Scientist: The target is adenosylmethionine decarboxylase from Gammaproteobacteria.

Target sequence: MSTRSSNRRHAALAGRHLLIECFGGHADLDAETLESLLRASAAAGGATVLSCHLHGFGAGRGVTGVALLAESHITVHTWPERGYAAFDVFMCGNCEARQAATIIEQAVPGATVDIHAVDRPRSGDRP

Starting nanobody, numbered sequentially: QVQLVESGGGLVQPGRSLRLSCAASGYNLQYFEVAWYRQAPGKQRELVASINYDGSTNYADSVKGRFTISRDNGKNTVYLQMNSLKPEDTAVYYCNVIGGEYWGQGTQVTVSS

Predicted starting complex, target first:
Amino acid sequence: MSTRSSNRRHAALAGRHLLIECFGGHADLDAETLESLLRASAAAGGATVLSCHLHGFGAGRGVTGVALLAESHITVHTWPERGYAAFDVFMCGNCEARQAATIIEQAVPGATVDIHAVDRPRSGDRP
Amino acid sequence: QVQLVESGGGLVQPGRSLRLSCAASGYNLQYFEVAWYRQAPGKQRELVASINYDGSTNYADSVKGRFTISRDNGKNTVYLQMNSLKPEDTAVYYCNVIGGEYWGQGTQVTVSS
């Protein structure tokens, strides 16, 4: 409809990257449980999972992993010894990245969750 | 670790029904795949039924048509409805998230005349 919206549509379709800090029970989830969580989160964001790859470092030593999406990715790394899990949700502008983050938050109701959002490319910091 | 508590087992006659319950605290089960397992004496633990976050279910061939897994997200509880019980269903029943390493005490189901 609008010709000026094509440039704004590109900026509005920029990917959204949510950096998610979790203190609590997420840190104690094993690889298979985290895979289920990543798949549920991707679905809530309207994303299509292509594959998941997670590696557990052994009992009590954490997990690292990724859900590869047609729309980008969701990653996780846990440090059970610190009670800390880091997720990131990176999705194209047509997806609902915040809904994916909501699933991660809601999965462990007692956890403290802090979320920082970054648009990519960043509209204010173009080189 | 996800910790789940099983209940609802008992002694029943063949052909009767029981409903088992699986409850959690601290984890919202609706976002995980949850399964019921059973273990008879001297046998390996076997998967009986599972329910995924999207509501899809799977059943062992030995229980299809007789058992139904379901979830009540408001109560954070997964159920196993067991109809037309047979002596071979006698076992300790456990619930767990798929891949979970922690096992509860389970709930005993005994089917005998």

Colleague: The structures and binding effects, however plausible, are all computed rather than measured.

Scientist: What happens with N28V and Y53K in the binder?

Colleague: N28, in CDR1, rests against target A107 and shares a backbone hydrogen bond with it. Y53, in CDR2, lies against target R39 and A40. Computed binding goes down, and the variant has no reliable placement. Lysine may be repelled by R39, and valine may strain the backbone, but either swap could be responsible.

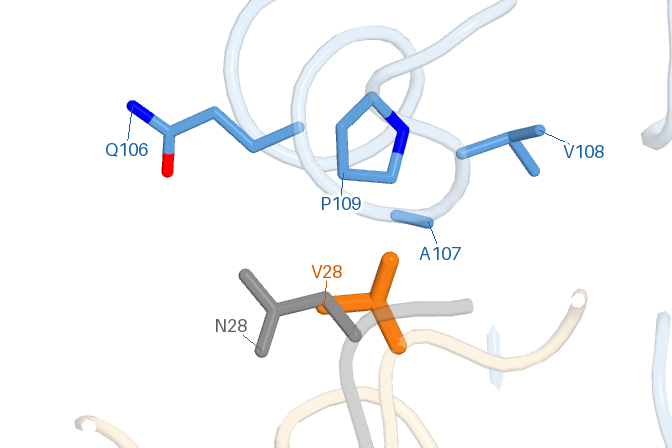
N28V overlaid on the earlier pose near target Q106 to P109, with the old side chain gray, the new one orange and the target blue. These views use one predicted model apiece and draw its polar contacts as dashes; some don't hold up in repeat predictions, and the text doesn't count them.

Scientist: How about Y27M with I98G?

Colleague: Binder Y27 contacts target G25, L29 and V108, and hydrogen-bonds to the G25 backbone. I98, in CDR3, grazes target E32 and T33. Predicted affinity increases, making this the best design so far. Both new residues make only light contacts, and binder F32 loses target L29. However, binder E101 gains a backbone hydrogen bond to target D30, while binder Y102 bonds to the target's D28 backbone and meets T33. Removing bulk may let CDR3 settle closer.

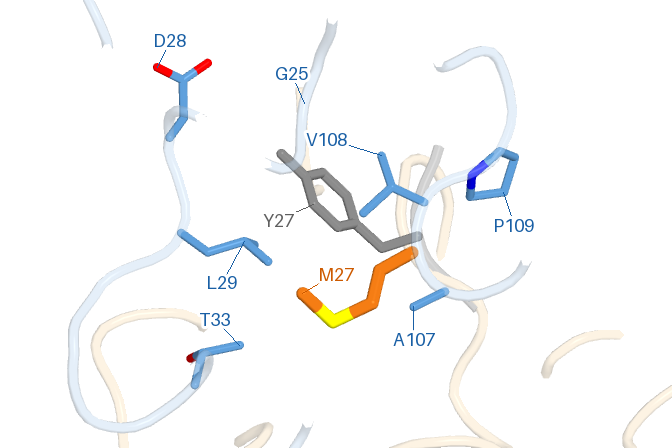
Y27M among target G25, D28, L29, T33 and A107 to P109.

Scientist: And G26V with Y31D on that design?

Colleague: Binder G26 brushes target V108 and P109. Y31 sits against target I103, Q106 and A107, with a hydrogen bond to Q106. Computed binding goes down sharply, leaving no trustworthy pose. A short, charged aspartate probably covers that largely nonpolar helix face poorly, though valine could contribute.

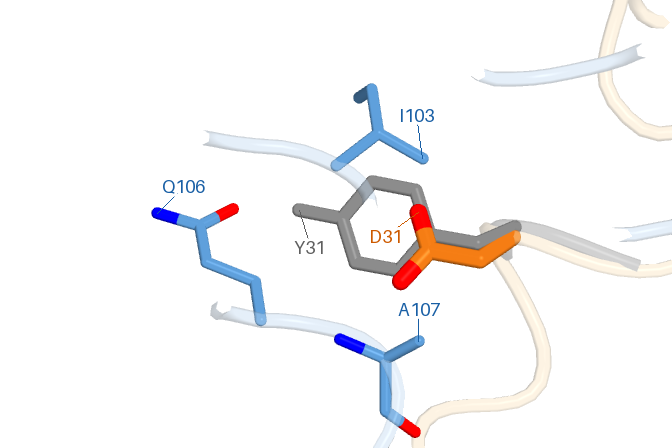
Y31D overlaid on the earlier pose beside target I103, Q106 and A107.

Scientist: What about Y31S and G98W?

Colleague: Binder Y31 has those same partners, and G98 lightly meets target E32, T33 and S36. The pair is predicted to be very damaging, and the docking becomes uncertain. Serine gives up the ring's surface, while tryptophan may crowd CDR3.

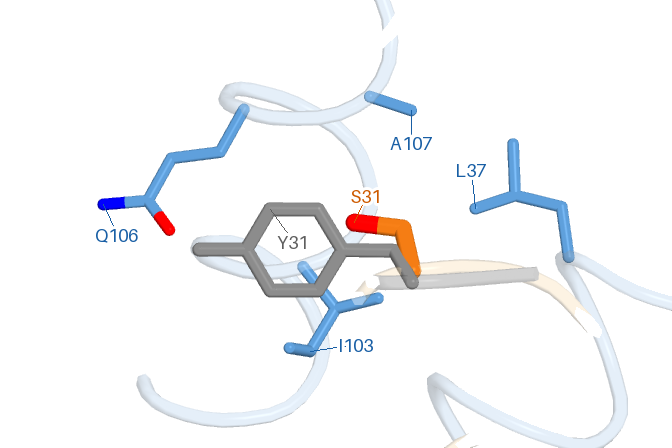
Y31S near target L37, I103, Q106 and A107.

Scientist: Suppose the binder takes N28W and F32W.

Colleague: N28 now hydrogen-bonds to the backbones of target Q106 and A107. F32, also in CDR1, nestles against target T33, L37 and A107. Predicted affinity decreases greatly, with no dependable structure for the complex. The tryptophans may be too large for a loop lying so near the target.

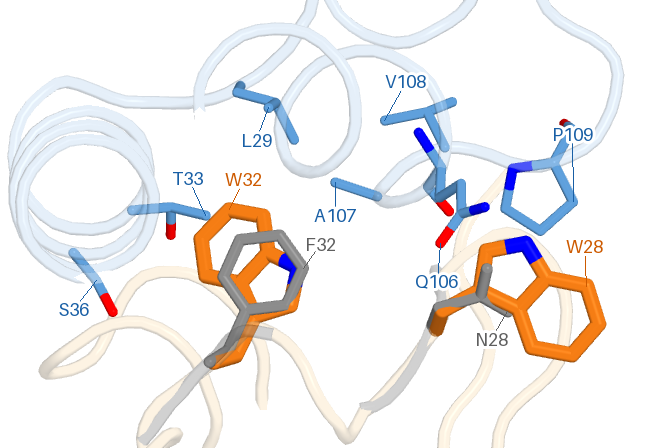
F32W and N28W overlaid on the earlier pose near target L29, T33, S36 and Q106 to P109.

Scientist: What do N28H and G99F do?

Colleague: Binder N28 holds the end of the target helix at Q106 and A107, while G99 in CDR3 skims target E32. Computed binding goes down steeply, and no clear pose emerges. Histidine may not reproduce asparagine's fit, or phenylalanine may hinder a turn that glycine makes easily.

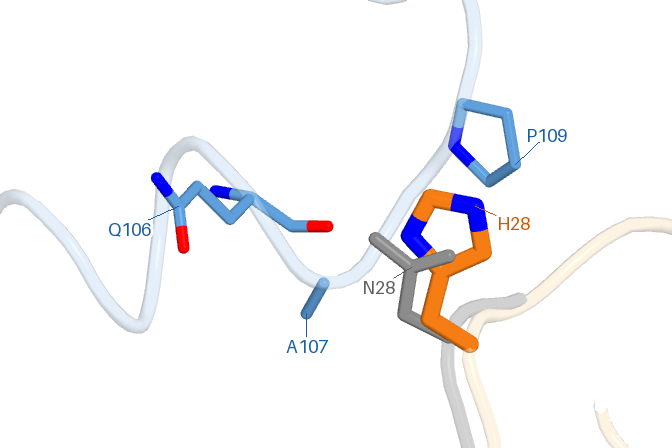
N28H beside target Q106, A107 and P109.

Scientist: And N28V paired with G100Y?

Colleague: Binder N28 has the same backbone partners, and G100 sits lightly against target D30, E32 and T33. This variant is predicted to be highly damaging, its placement unresolved. Valine has no polar side chain to offer the helix end, and tyrosine may disturb CDR3. Since N28V has always had a companion, its own effect is unknown.

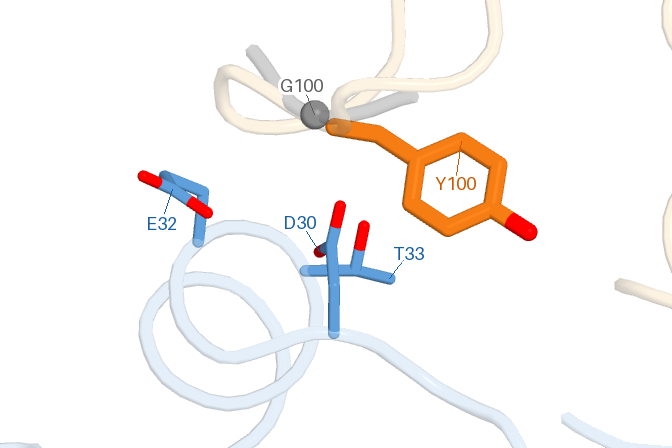
G100Y near target D30, E32 and T33.

Scientist: How does N28E with F32A fare?

Colleague: Both original binder residues touch target A107, with F32 also covering T33 and L37. Predicted affinity decreases markedly, without a credible pose. Alanine probably leaves a nonpolar gap, and glutamate brings negative charge toward backbone carbonyls.

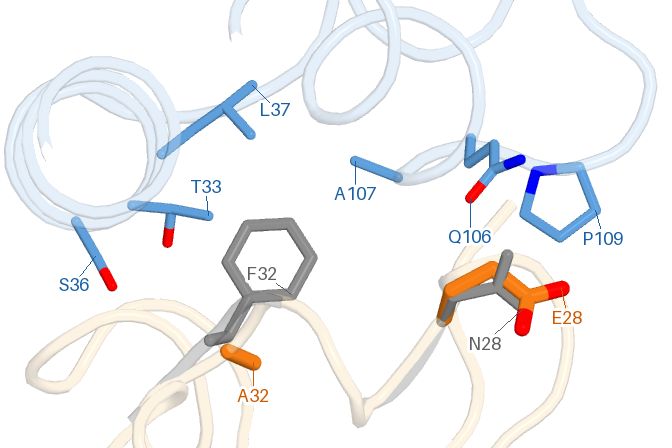
N28E and F32A overlaid on the earlier pose near target T33, S36, L37, Q106, A107 and P109.

Scientist: What of F32L and Y53P?

Colleague: Binder F32 occupies the patch at target T33, L37 and A107, and Y53 stretches along target R39, A40 and A43. Computed binding goes down a long way, and the arrangement is uncertain. Leucine keeps the nonpolar character, whereas proline removes a broad ring and constrains CDR2, so proline seems the likelier cause.

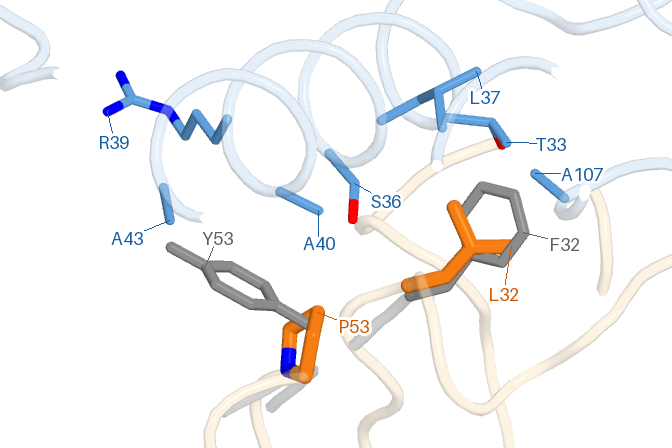
F32L and Y53P near target T33, S36, L37, R39, A40, A43 and A107.

Scientist: And G98R with G100L?

Colleague: These binder glycines just reach the target between D30 and S36. Replacing both is predicted to be severely damaging, with no settled pose. Arginine might seem suited to this acidic area, but CDR3 may need glycine's small size and flexibility more.

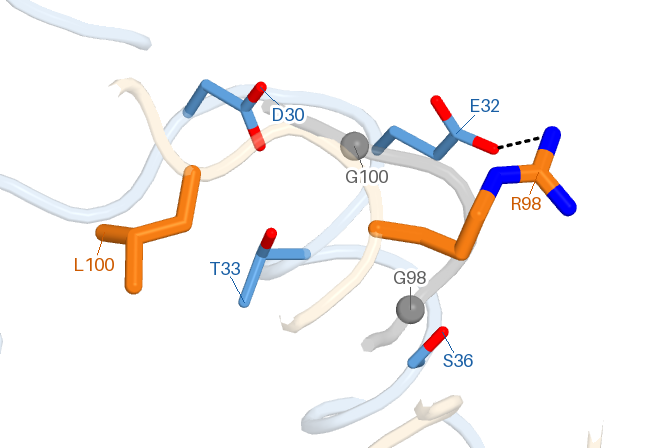
G98R and G100L near target D30, E32, T33 and S36.

Scientist: What comes of E33L and E101R?

Colleague: Binder E33 grazes target S36. Binder E101 lies against target D30 with a backbone hydrogen bond, although both are negatively charged. Computed binding goes up, and this becomes the best design so far. L33 still only grazes S36, while R101 keeps the D30 contacts and adds a hydrogen bond to the target's D28 backbone. Relief of charge repulsion is a plausible reason, and both swaps remove an acid.

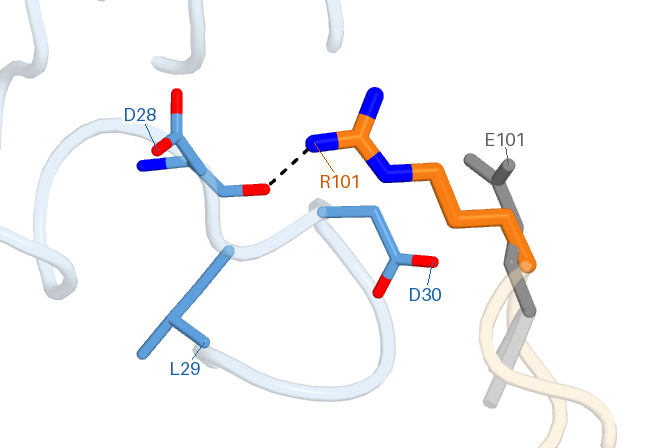
E101R beside target D28, L29 and D30.

Scientist: From there, what about M27S and F32Y?

Colleague: Binder M27 loosely touches target L29, T33, A107 and P109, and F32 still meets target T33, L37 and A107. Predicted affinity decreases strongly, and the binder cannot be placed with confidence. Both swaps bring hydroxyls into mostly nonpolar surroundings, where shedding water may be costly.

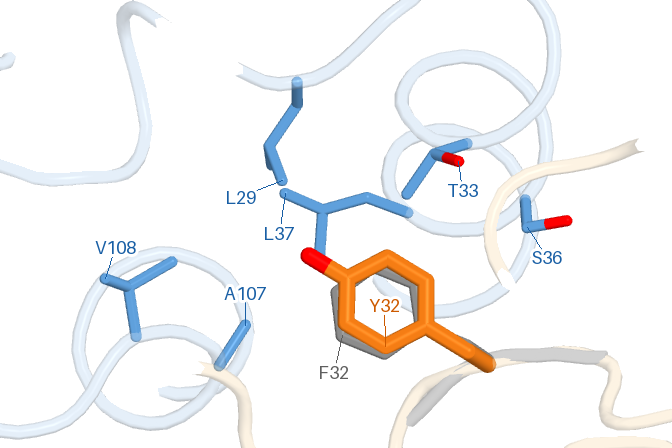
F32Y overlaid on the earlier pose near target L29, T33, S36, L37, A107 and V108.

Scientist: How do Y31F and G100R turn out?

Colleague: Binder Y31 covers target I103, Q106 and A107, and G100 brushes target D30 and E32. Computed binding goes down. F31 keeps the ring contacts but loses the hydrogen bond to Q106, and R100 only skims D30. Binder F32 gains target L29, but binder Y53 leaves A43 and R101 loses its backbone bond to D30. Either lost hydrogen bond could matter.

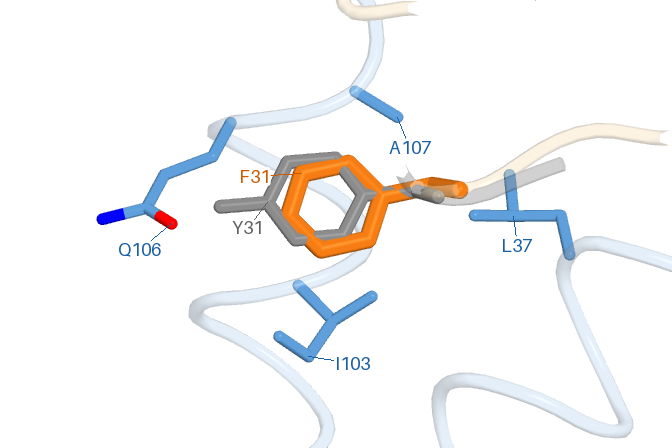
Y31F near target L37, I103, Q106 and A107.

Scientist: And N28S together with F32Y?

Colleague: Binder N28 shares its backbone bond with target A107, and F32 rests on target T33, L37 and A107. The combination is predicted to be very damaging, with no convincing pose. Both variants carrying Y32 behave this way, suggesting its hydroxyl fits poorly, though neither isolates it.

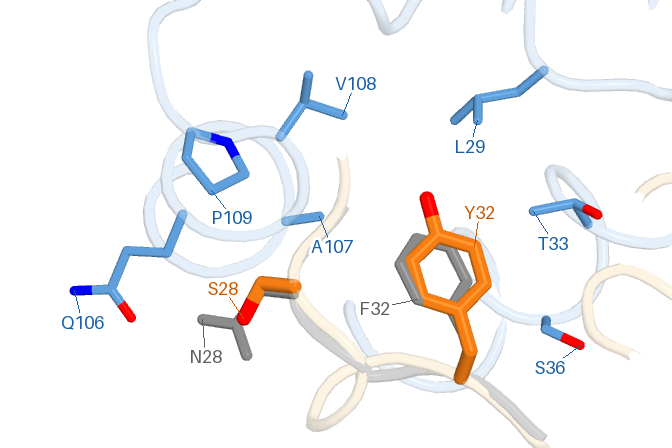
F32Y and N28S overlaid on the earlier pose near target L29, T33, S36 and Q106 to P109.

Scientist: What happens with G26L and Y31T?

Colleague: Binder G26 is at the edge of target V108 and P109, while Y31 spans target I103, Q106 and A107. Predicted affinity decreases substantially. L26 merely brushes V108. T31 keeps Q106 and A107 but loses I103 and the hydrogen bond, and binder Y53 slips off target R39. Threonine seems too short to span the patch.

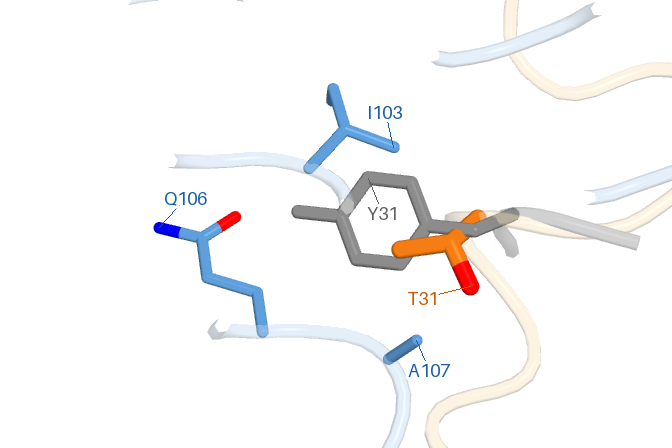
Y31T beside target I103, Q106 and A107.

Scientist: And if Y31T comes with G100R?

Colleague: Binder Y31 starts from the same patch, and G100 from light contact with target D30 and E32. Computed binding goes down heavily. Now T31 holds only I103, and R100 finds no stable partner. Binder N28 gains contact with target Q106, but R101 again loses its backbone bond to D30. With G100R as the shared companion, threonine fares worse than phenylalanine, which argues for a ring at binder position 31.

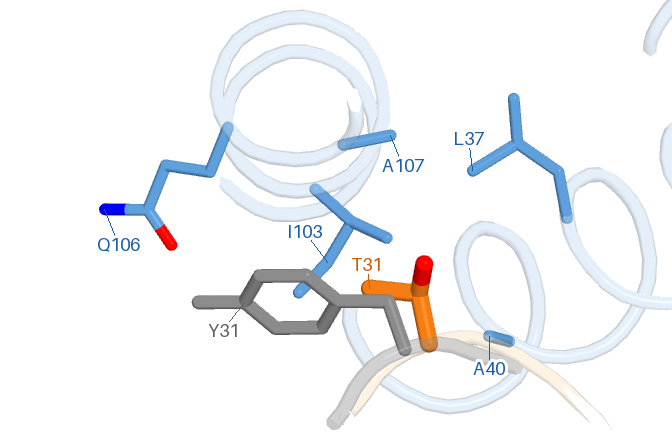
Y31T near target L37, A40, I103, Q106 and A107.

Scientist: What about Y53L and R101W?

Colleague: Binder Y53 lines target R39, A40 and A43, and R101 hydrogen-bonds to target D28 and D30. These swaps are predicted to be strongly damaging, and the pose is undetermined. Leucine may cover less of the helix, and tryptophan may be awkward against the acidic loop.

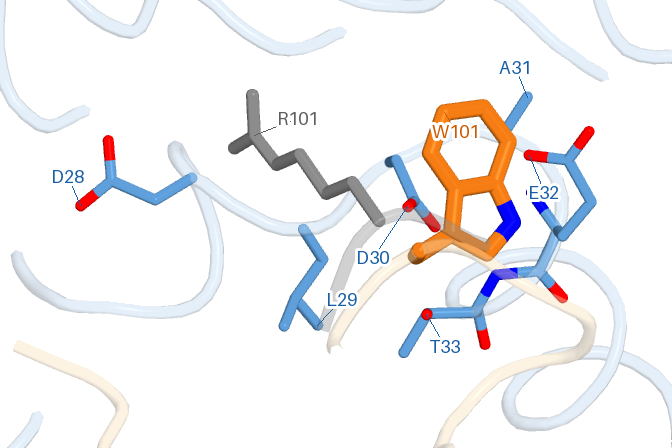
R101W overlaid on the earlier pose near target D28 to T33.

Scientist: How about F32L with R101G?

Colleague: Binder F32 contacts target T33, L37 and A107, while R101 engages target D28 and D30. The pair is predicted to be advantageous and becomes the best design so far. L32 keeps T33 and L37, and G101 only grazes D28. Binder M27, Y31 and L33 gain contacts with target L29, A40 and E32, respectively. Binder Y53 loses target A43, and Y102 loses T33 and its bond to the D28 backbone. The smaller residues may let the loops reseat, though the contacts alone don't explain the gain. Leucine's fit here also points toward proline as the trouble in the F32L and Y53P variant.

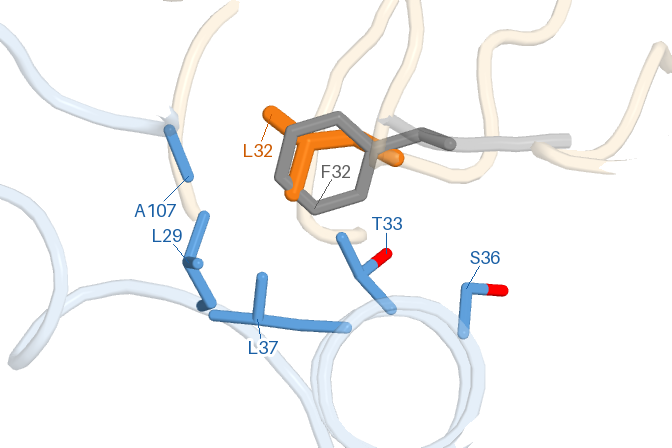
F32L among target L29, T33, S36, L37 and A107.

Scientist: And Y53N with G101R on that design?

Colleague: Binder Y53 lies along target S36, R39 and A40, and G101 is just within reach of target D28. Predicted affinity decreases. N53 touches S36 and bonds to its backbone but gives up R39 and A40, while R101 rests against D28. Binder N28 gains target Q106 and P109, and M27 trades L29 for G25, but binder Y31 loses A40 and L32 loses L37. The new hydrogen bonds may not repay the lost nonpolar contact.

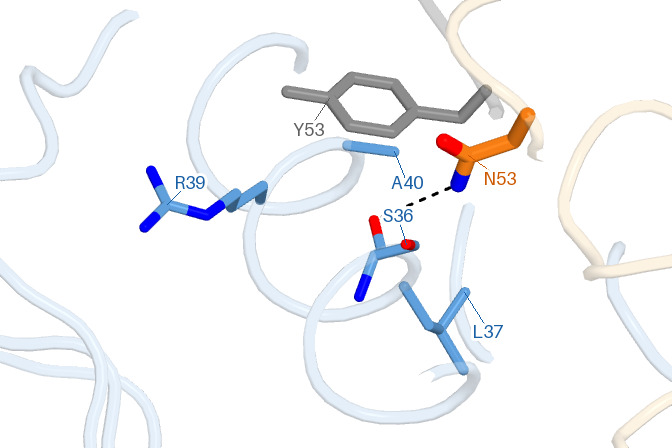
Y53N near target S36, L37, R39 and A40.

Scientist: Which design comes out best overall?

Colleague: The one carrying Y27M, F32L, E33L, I98G and E101G. Its predicted affinity increases greatly over the start, and its modelled interface is confident.

Final sequence: QVQLVESGGGLVQPGRSLRLSCAASGMNLQYLLVAWYRQAPGKQRELVASINYDGSTNYADSVKGRFTISRDNGKNTVYLQMNSLKPEDTAVYYCNVGGGGYWGQGTQVTVSS

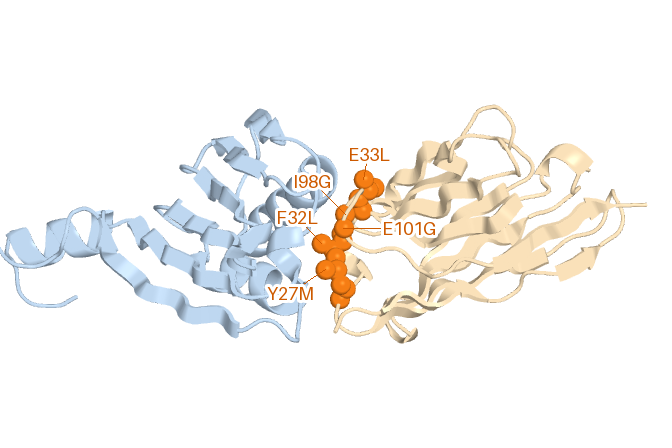
The final complex, with the target pale blue, the binder pale orange and side chains that differ from the start as orange spheres.

Scientist: So what does this target want from a binder?

Colleague: The predictions favor a CDR1 fitted closely to the target's helices. Binder N28 makes a backbone bond to target A107, and Y31 covers target A40, I103, Q106 and A107 while hydrogen-bonding to Q106. Moderately sized nonpolar side chains suit binder positions 27, 32 and 33, with M27 against target L29, L32 against T33 and L37, and L33 against E32. In CDR2, they favor the Y53 ring along target S36, R39 and A40, with binder N52 bonding to S36.

For CDR3, they favor glycines from 98 to 101. The backbones of binder G98 and G99 bond to target D30, G98 also bonds to T33, and binder Y102 bonds to target D28.

They disfavor replacing binder N28, Y31 or Y53, putting alanine, tyrosine or tryptophan at 32, adding bulk at 26 or 98 to 100, and setting an acid beside target D30. Because the swaps come in pairs, these preferences for single positions remain inferences.